# Shaping a nanobody against a PriB/PriC domain protein

A leucine sits among the glutamates of a helix, offering a greasy foothold in acidic surroundings. It belongs to our target, a primosomal replication protein PriB/PriC domain protein from Gammaproteobacteria.

Target sequence: MRLDQIQQMIDKYVEAELAVLEGKSITFNGRNVTRENLAEIRKGREYWEERLSKVQRQQAHQNASGRFKLVRF

Starting nanobody: QVQLVESGGGLVQAGGSLRLSCAASGSLSGLYLVGWYRQAPGKERELVAAIILASGLTYYADSVKGRFTISRDNAKNTVYLQMNSLKPEDTAVYYCAALNLDTGESYWGQGTQVTVSS

Predicted starting complex, target first:
């Protein structure tokens, strides 16, 4: 899954989390969600944050290896 | 409890830049999201950008992606919104808000006017 796709998921969860904290009832992932669903929405956001962090660490590791090759030339 | 003070608004030509500041008078724990909202005359208030203080996670509305940057200075208890490539459509009153993500408790600033002339 690409970084931009992970970021899109995070954005959707942030929007949903803020909407229900404002007291709104919204359609999210085909369901009607309210403040009663806050814990589920937050858990989803935290899951995608962890996915983002993992991919970023993997990319930083790969970039360092490629950079080292270029410098030796 | 917590007071938020916005500054940095003003009049600027299209294509220009402004930097908004949101200084907090009280302690904001990592449980807070700090966000910038804006409201233009006759329109609903909309979320523009946000940062979750615990993780540093940022959010941007599609209309400002690539032009606006939210950041924070931990030492000064201040959140910034750098607004570049401003358009007349960005004209609005900009509000800083701090929202406790566990309780929903919120604090709002009084707003700062941003006017972008063509």
């Amino acid at each position: 899954m690409r970084l931009d796709q992970i970021q899109q998921m995070i954005d959707k969860y942030v929007e949903a989390e803020l909407a229900v904290l404002e007291g709104k009832s919204i359609t999210f992932n085909g369901r009607n969600v309210t403040r009663e669903n806050l814990a589920e929405i937050r858990k989803g956001r935290e899951y995608w944050e962890e996915r983002l962090s993992k991919v970023q660490r993997q990319q930083a590791h790969q970039n360092a290896s490629g950079r080292f090759k270029l410098v030796r030339f | 409890q917590v007071q938020l003070v916005e500054s940095g608004g003003g009049l600027v030509q299209a294509g220009g830049s402004l930097r908004l500041s949101c200084a907090a008078s009280g302690s904001l724990s990592g449980l807070y999201l700090v966000g910038w909202y804006r409201q233009a005359p006759g329109k609903e208030r909309e979320l523009v950008a946000a940062i979750i203080l615990a993780s540093g996670l940022t959010y941007y509305a599609d209309s400002v992606k690539g032009r606006f940057t939210i950041s924070r200075d931990n030492a000064k208890n201040t959140v910034y919104l750098q607004m570049n490539s401003l358009k007349p459509e960005d004209t609005a009153v900009y509000y800083c808000a701090a929202l406790n993500l566990d309780t929903g408790e919120s604090y709002w600033g009084q707003g700062t006017q941003v006017t972008v002339s063509s």

That leucine is the target's L18, and the binder's L33 and L47 start out resting against it. Elsewhere, the binder's CDR2 loop reaches the target's helices, while CDR3 meets target R35 and R42.

Every complex here is a model, and every binding outcome is computed from those models rather than measured. Each mutant is built on and compared with the baseline, the best design so far. Substitutions are always in the binder.

## L99K

What does a lysine do at CDR3 position 99?

Prediction: L99K makes the modelled interaction much weaker. The original leucine only grazes target L18, and the mutant cannot be placed reliably. A charge may be unwelcome beside that nonpolar side chain. The starting design remains the baseline.

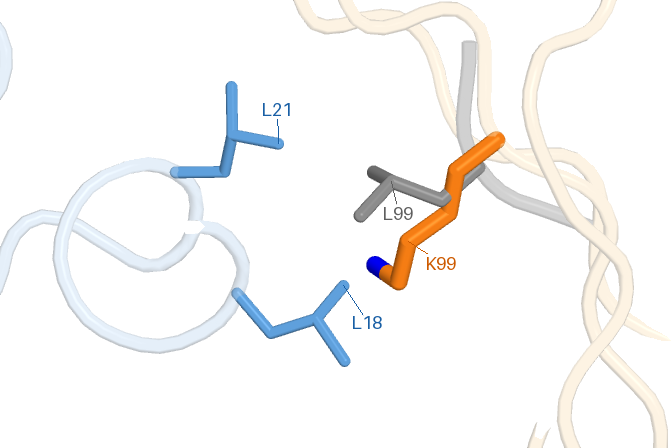
L99K near target L18 and L21, with the old side chain in gray, the new one in orange and target residues in blue. Only one of the repeated predictions is pictured each time, with dashes for its possible hydrogen bonds; the description keeps to bonds found in a majority of the models.

## I52N/Y59F

What if CDR2 gains an amide and gives up a hydroxyl?

Prediction: Computed binding drops sharply with I52N/Y59F. In the baseline, binder I52 leans on target R45, while binder Y59 covers target D11, V14 and E15 and hydrogen bonds to E15. The mutant has no dependable pose, and this pair alone cannot show which substitution matters.

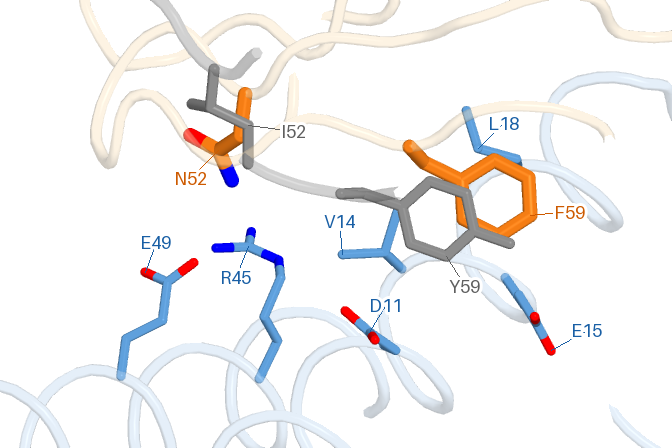
I52N/Y59F with target D11, V14, E15, L18, R45 and E49.

## L99N/G104K

How does a more polar CDR3 fare?

Prediction: For L99N/G104K, predicted affinity is lower. Binder L99 originally skims target L18, and binder G104 skims target L21 and R35. Polar groups may suit those leucines poorly, though the mutant's placement is too uncertain to check.

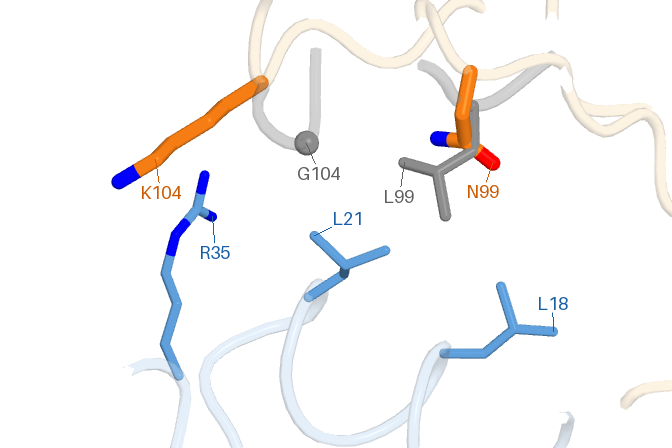
L99N/G104K laid onto the baseline pose, with target L18, L21 and R35.

## L101I/G104L

What about adding hydrocarbon to CDR3 instead?

Prediction: L101I/G104L has a negative predicted effect. Binder L101 lies loosely among target E17, L18, L21, L38, R42 and R45. Isoleucine moves its branch closer to the backbone, while leucine adds bulk at binder position 104. With no reliable new pose, the contacts leave the loss unexplained.

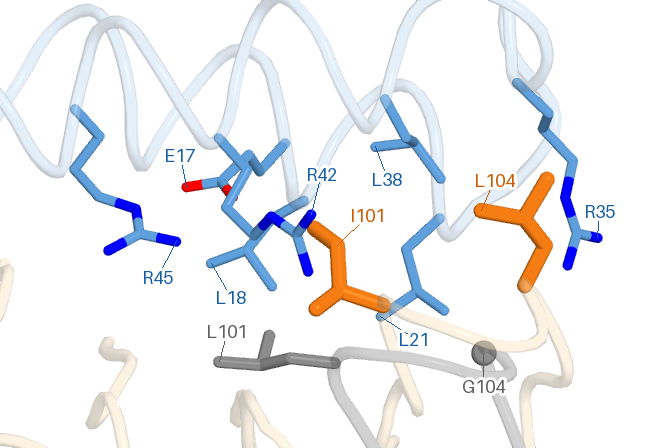
L101I/G104L with target E17, L18, L21, R35, L38, R42 and R45.

## L101I/G104R

How does the same isoleucine pair with an arginine at 104?

Prediction: Computed binding is about unchanged with L101I/G104R. The pose shifts, setting binder I101 against target L38 and R42, while binder R104 meets L38 and makes a backbone hydrogen bond to target R35. Binder Y32 gains a hydrogen bond to target E17, but salt bridges to target D11 and R42 disappear, so gains and losses may cancel. Alongside I101, arginine fares better than leucine at 104, but the baseline stays.

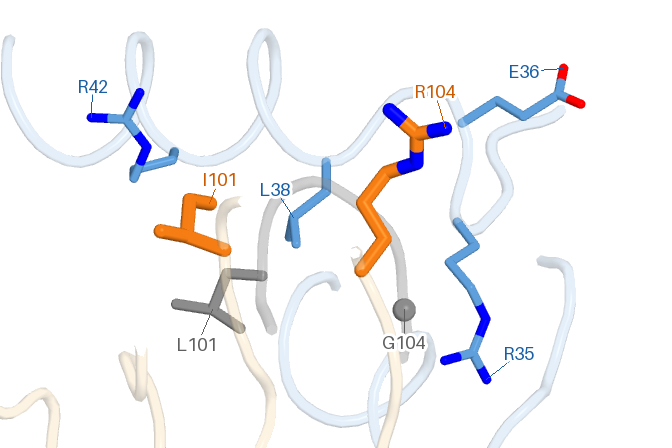
L101I/G104R with target R35, E36, L38 and R42, the old binder laid onto the new pose.

## T103E/G104Y

What happens with an acid and an aromatic ring near target R35?

Prediction: The modelled interaction gets weaker with T103E/G104Y. Both side chains can complement arginine in principle, but no convincing pose emerges. Binder T103 originally hydrogen bonds to R35 through the backbone, an arrangement that replacing the flexible glycine next door might disturb.

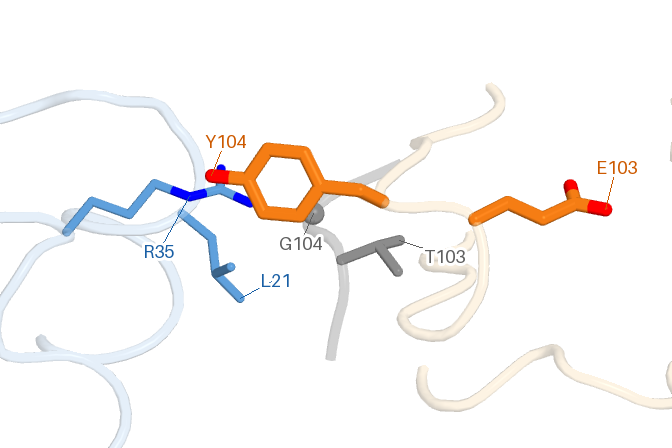
T103E/G104Y laid onto the baseline pose, with target L21 and R35.

## I52K/L99Y

What follows when lysine and tyrosine replace aliphatic side chains?

Prediction: I52K/L99Y gives much lower predicted affinity. Binder I52 had rested on target R45, so lysine there may be repelled, while tyrosine adds bulk and a hydroxyl near target L18. The mutant's position is unresolved, and neither substitution can be singled out.

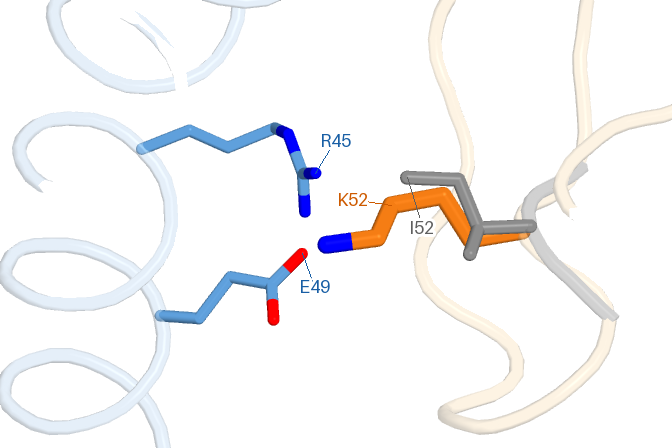
I52K laid onto the baseline pose, with target R45 and E49.

## L33M/S55N

Do conservative substitutions in CDR1 and CDR2 make a difference?

Prediction: The predicted effect of L33M/S55N is strongly negative. Binder L33 normally sits against target L18, and binder S55 just reaches target E49. Flexible methionine may fit less snugly than leucine, but there is no trustworthy pose to confirm it.

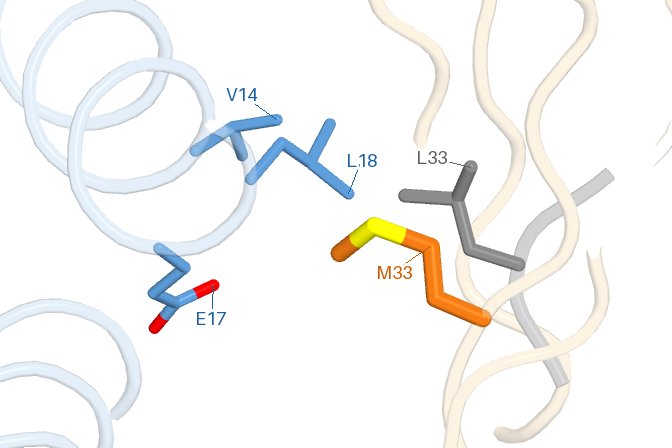
L33M with target V14, E17 and L18.

## T58F/L99A

What if position 58 grows while position 99 shrinks?

Prediction: With T58F/L99A, computed binding goes down steeply. Binder T58 and L99 make only glancing contact with target Q7 and L18, respectively, and the mutant's pose is uncertain. Such light contacts do not explain so large a loss.

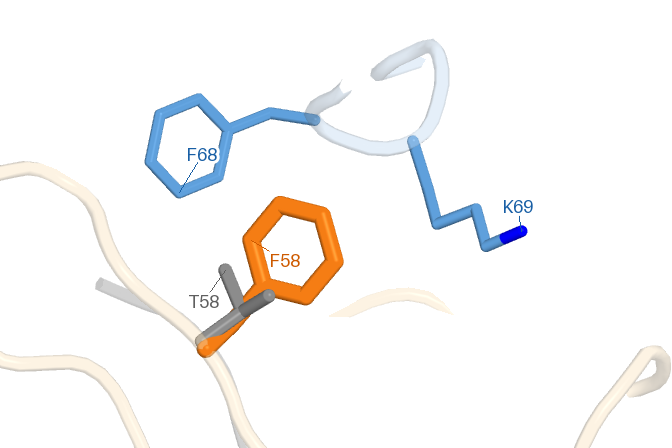
T58F with target F68 and K69.

## Y59F

What does removing this hydroxyl do by itself?

Prediction: Y59F gives much higher predicted affinity and becomes the baseline. The hydrogen bond to target E15 goes, but the ring stays against target V14. The pose shifts, bringing binder Y37 onto target L21 and E22 and binder L31 onto target R42. Binder K65 loses its salt bridge to target D11, and binder L57 eases away from target I10.

The less polar ring may let the whole nanobody settle more favorably. In hindsight, I52N looks like the liability in I52N/Y59F.

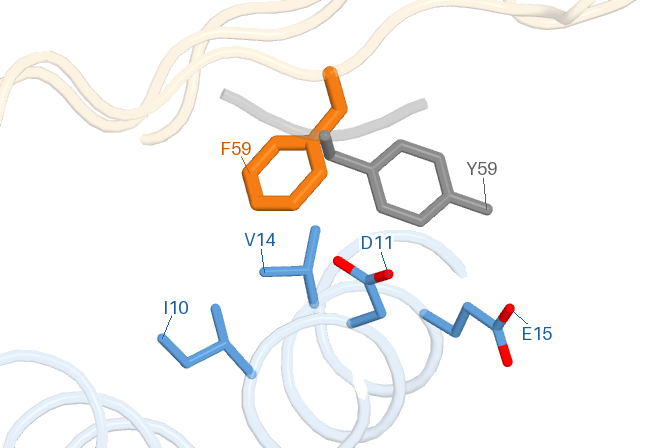
Y59F with target I10, D11, V14 and E15.

## L57Y/L99F

How do aromatic rings compare with leucines at 57 and 99?

Prediction: The modelled interaction gets stronger with L57Y/L99F, and both are carried forward. Where L57 only brushed target I10 and E49, binder Y57 lies against target I10 and L52 and hydrogen bonds to target D11 and the backbone of Q7. At binder position 99, leucine had come to rest on target V20, L21 and L38, whereas phenylalanine covers L18, L21 and E22.

Binder F59 also gains contact with target D11 and E15, although some packing elsewhere on target L21 and R42 is lost. The larger rings plausibly fill the interface better, but their contributions cannot be separated.

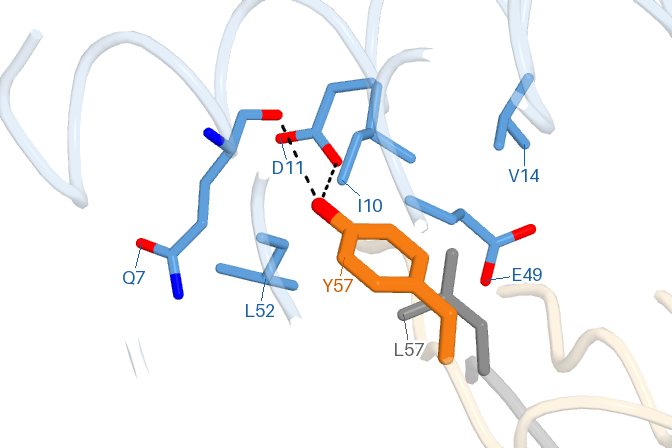
L57Y with target Q7, I10, D11, V14, E49 and L52.

## I52V/L101R

What comes of trimming position 52 and charging position 101?

Prediction: Computed binding goes up with I52V/L101R, making it the new baseline. Binder V52 keeps isoleucine's contact with target R45. Binder R101 retains a backbone hydrogen bond to target R42, now lies against that residue, and forms a salt bridge with target E46.

Meanwhile, binder Y32 settles on target E17 and L21, hydrogen bonding to E17, and binder D102 loses its salt bridge to R42. Together, the gains appear to outweigh that loss and the closeness of like-charged arginines.

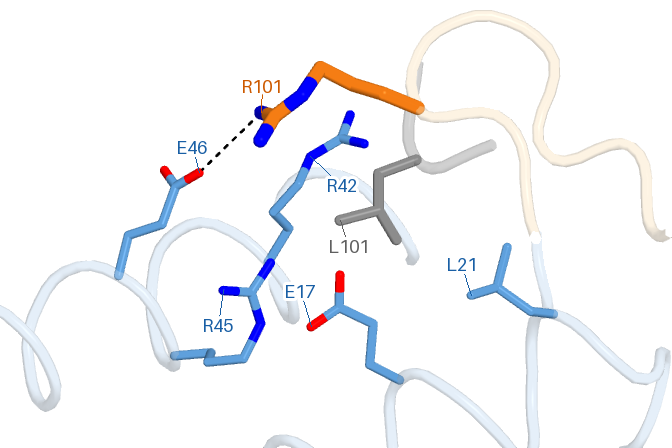
L101R with target E17, L21, R42, R45 and E46.

## V52I/F59D

What if isoleucine returns to 52 and aspartate takes over at 59?

Prediction: Predicted affinity is far lower for V52I/F59D. Binder position 52 touches target R45 either way. Binder D59, however, loses the ring's contact with target V14 and places a negative charge beside target D11 and E15. Repulsion and lost nonpolar contact are the likely causes, though F59D is not tested alone.

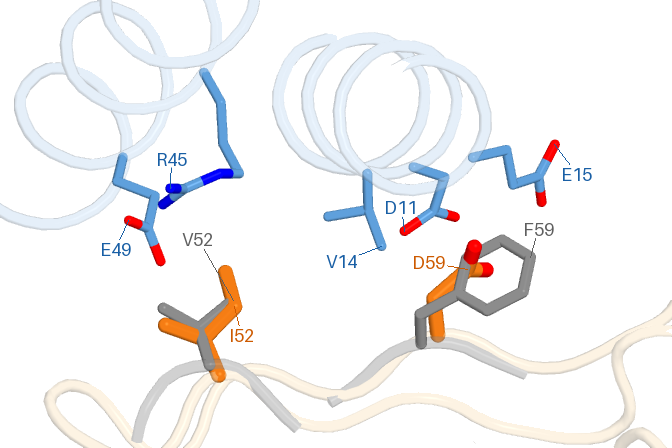
V52I/F59D with target D11, V14, E15, R45 and E49.

## Y32I/F99Y

How does the binder respond to one less tyrosine in CDR1 and one more in CDR3?

Prediction: Y32I/F99Y weakens the modelled interaction. Binder Y32 had hydrogen bonded to target E17 and nestled against E17, L21 and R42, whereas isoleucine hardly reaches E17 and R42. Binder Y99 keeps the contacts with target L18 and L21. The visible loss is at 32, though the added hydroxyl at 99 could also carry a cost.

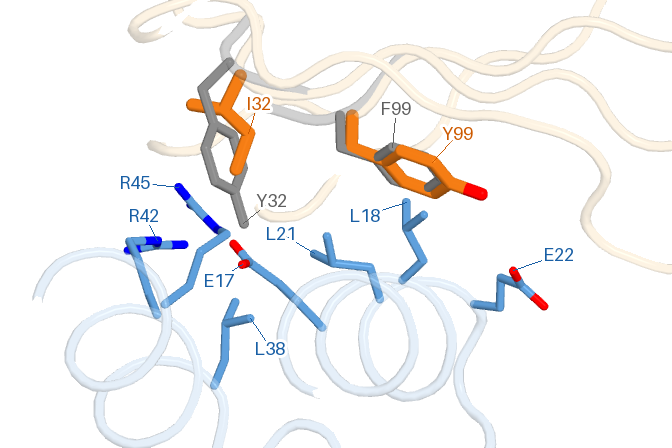
Y32I/F99Y with target E17, L18, L21, E22, L38, R42 and R45.

## Y32H/S55P

What do a smaller ring at 32 and a proline at 55 bring?

Prediction: Y32H/S55P has a large negative predicted effect. Binder H32 only skirts target E17 and R45, without tyrosine's hydrogen bond. Binder P55 touches target E49 but lacks the hydrogen bond that serine makes to it. Losing these hydroxyl donors may explain the drop, and proline could also strain CDR2.

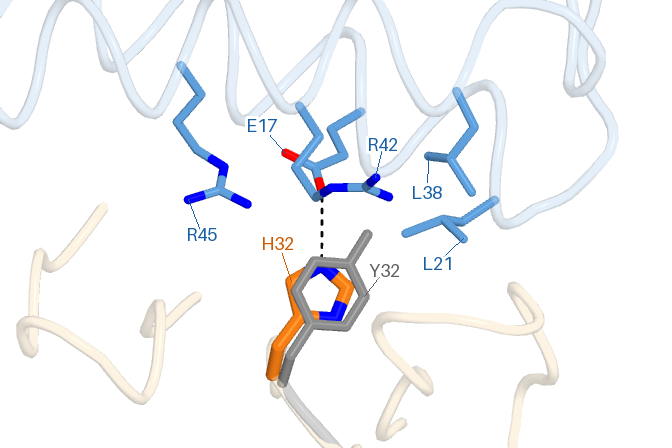
Y32H with target E17, L21, L38, R42 and R45.

## T103I

Does it matter whether position 103 is polar?

Prediction: T103I leaves predicted affinity about the same and is not kept. Threonine has only marginal contact with target R35 in this baseline, while isoleucine makes a backbone hydrogen bond to it. Binder R101 loses both its salt bridge to target E46 and its like-charge approach to target R42, so the changes may balance.

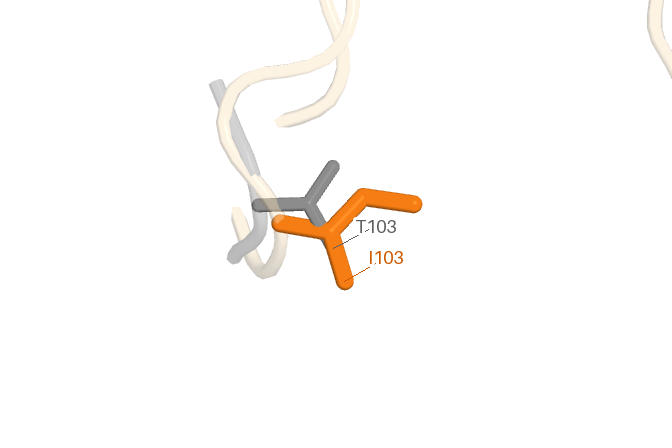
T103I, with no target residue close enough to draw.

## E105A

What does removing a negative charge from CDR3 do?

Prediction: Computed binding holds roughly steady with E105A, and the baseline stands. Glutamate and alanine alike scarcely reach target R35, suggesting that this position lies at the fringe of the interface.

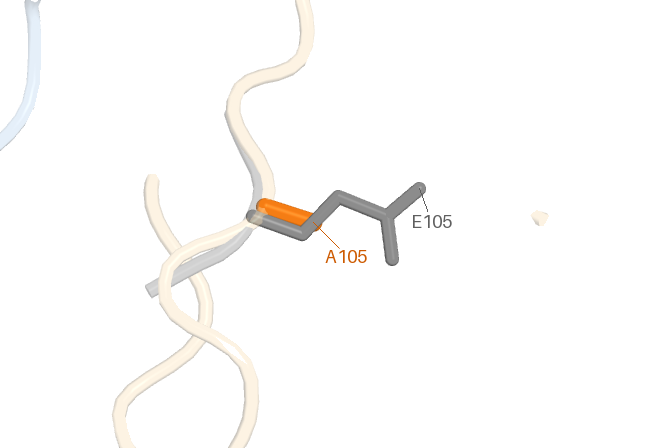
E105A, with no target residue near enough to show.

## The final design: I52V/L57Y/Y59F/L99F/L101R

The best design overall combines Y59F, L57Y/L99F and I52V/L101R. Its predicted affinity is far higher than the starting nanobody's, and its interface is modelled with confidence.

Final sequence: QVQLVESGGGLVQAGGSLRLSCAASGSLSGLYLVGWYRQAPGKERELVAAIVLASGYTFYADSVKGRFTISRDNAKNTVYLQMNSLKPEDTAVYYCAAFNRDTGESYWGQGTQVTVSS

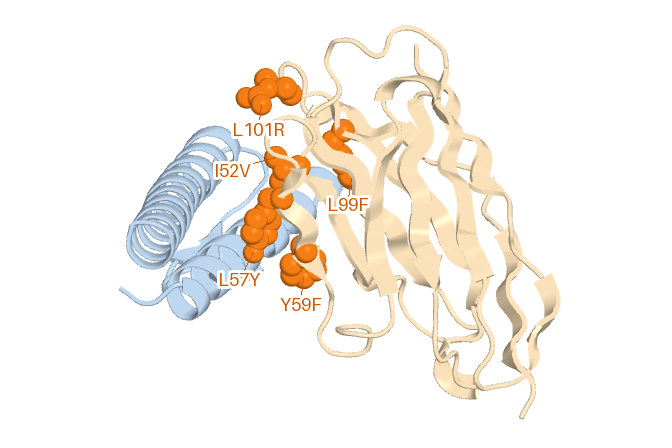
The whole final complex, with the target in pale blue, the binder in pale orange and side chains that differ from the start as orange spheres.

## What this target wants from a binder

The predictions favor nonpolar cover for the helical stripe formed by target I10, V14, L18 and L21. Phenylalanine at binder position 59, over V14, has the clearest support because it is tested alone. Binder Y57 over I10 and F99 over L18 and L21 are favored as a pair, with binder L33 and L47 also surrounding L18.

Around that stripe, the models favor hydroxyl groups that reach the target's acids: binder Y32 to E17, Y37 to E22, S55 to E49 and Y57 to D11. A small hydrophobic side chain at binder position 52 suits target R45, together with an arginine at 101 that can reach target E46. Binder positions 103 and 105 tolerate isoleucine and alanine, respectively.

The predictions argue against lysine at binder position 99 and tyrosine at 59. On the less direct evidence of paired substitutions, they also discourage an acid at 59, polar or charged residues at 52, small or polar residues at 99, and giving up the hydrogen bonds of binder Y32 and S55.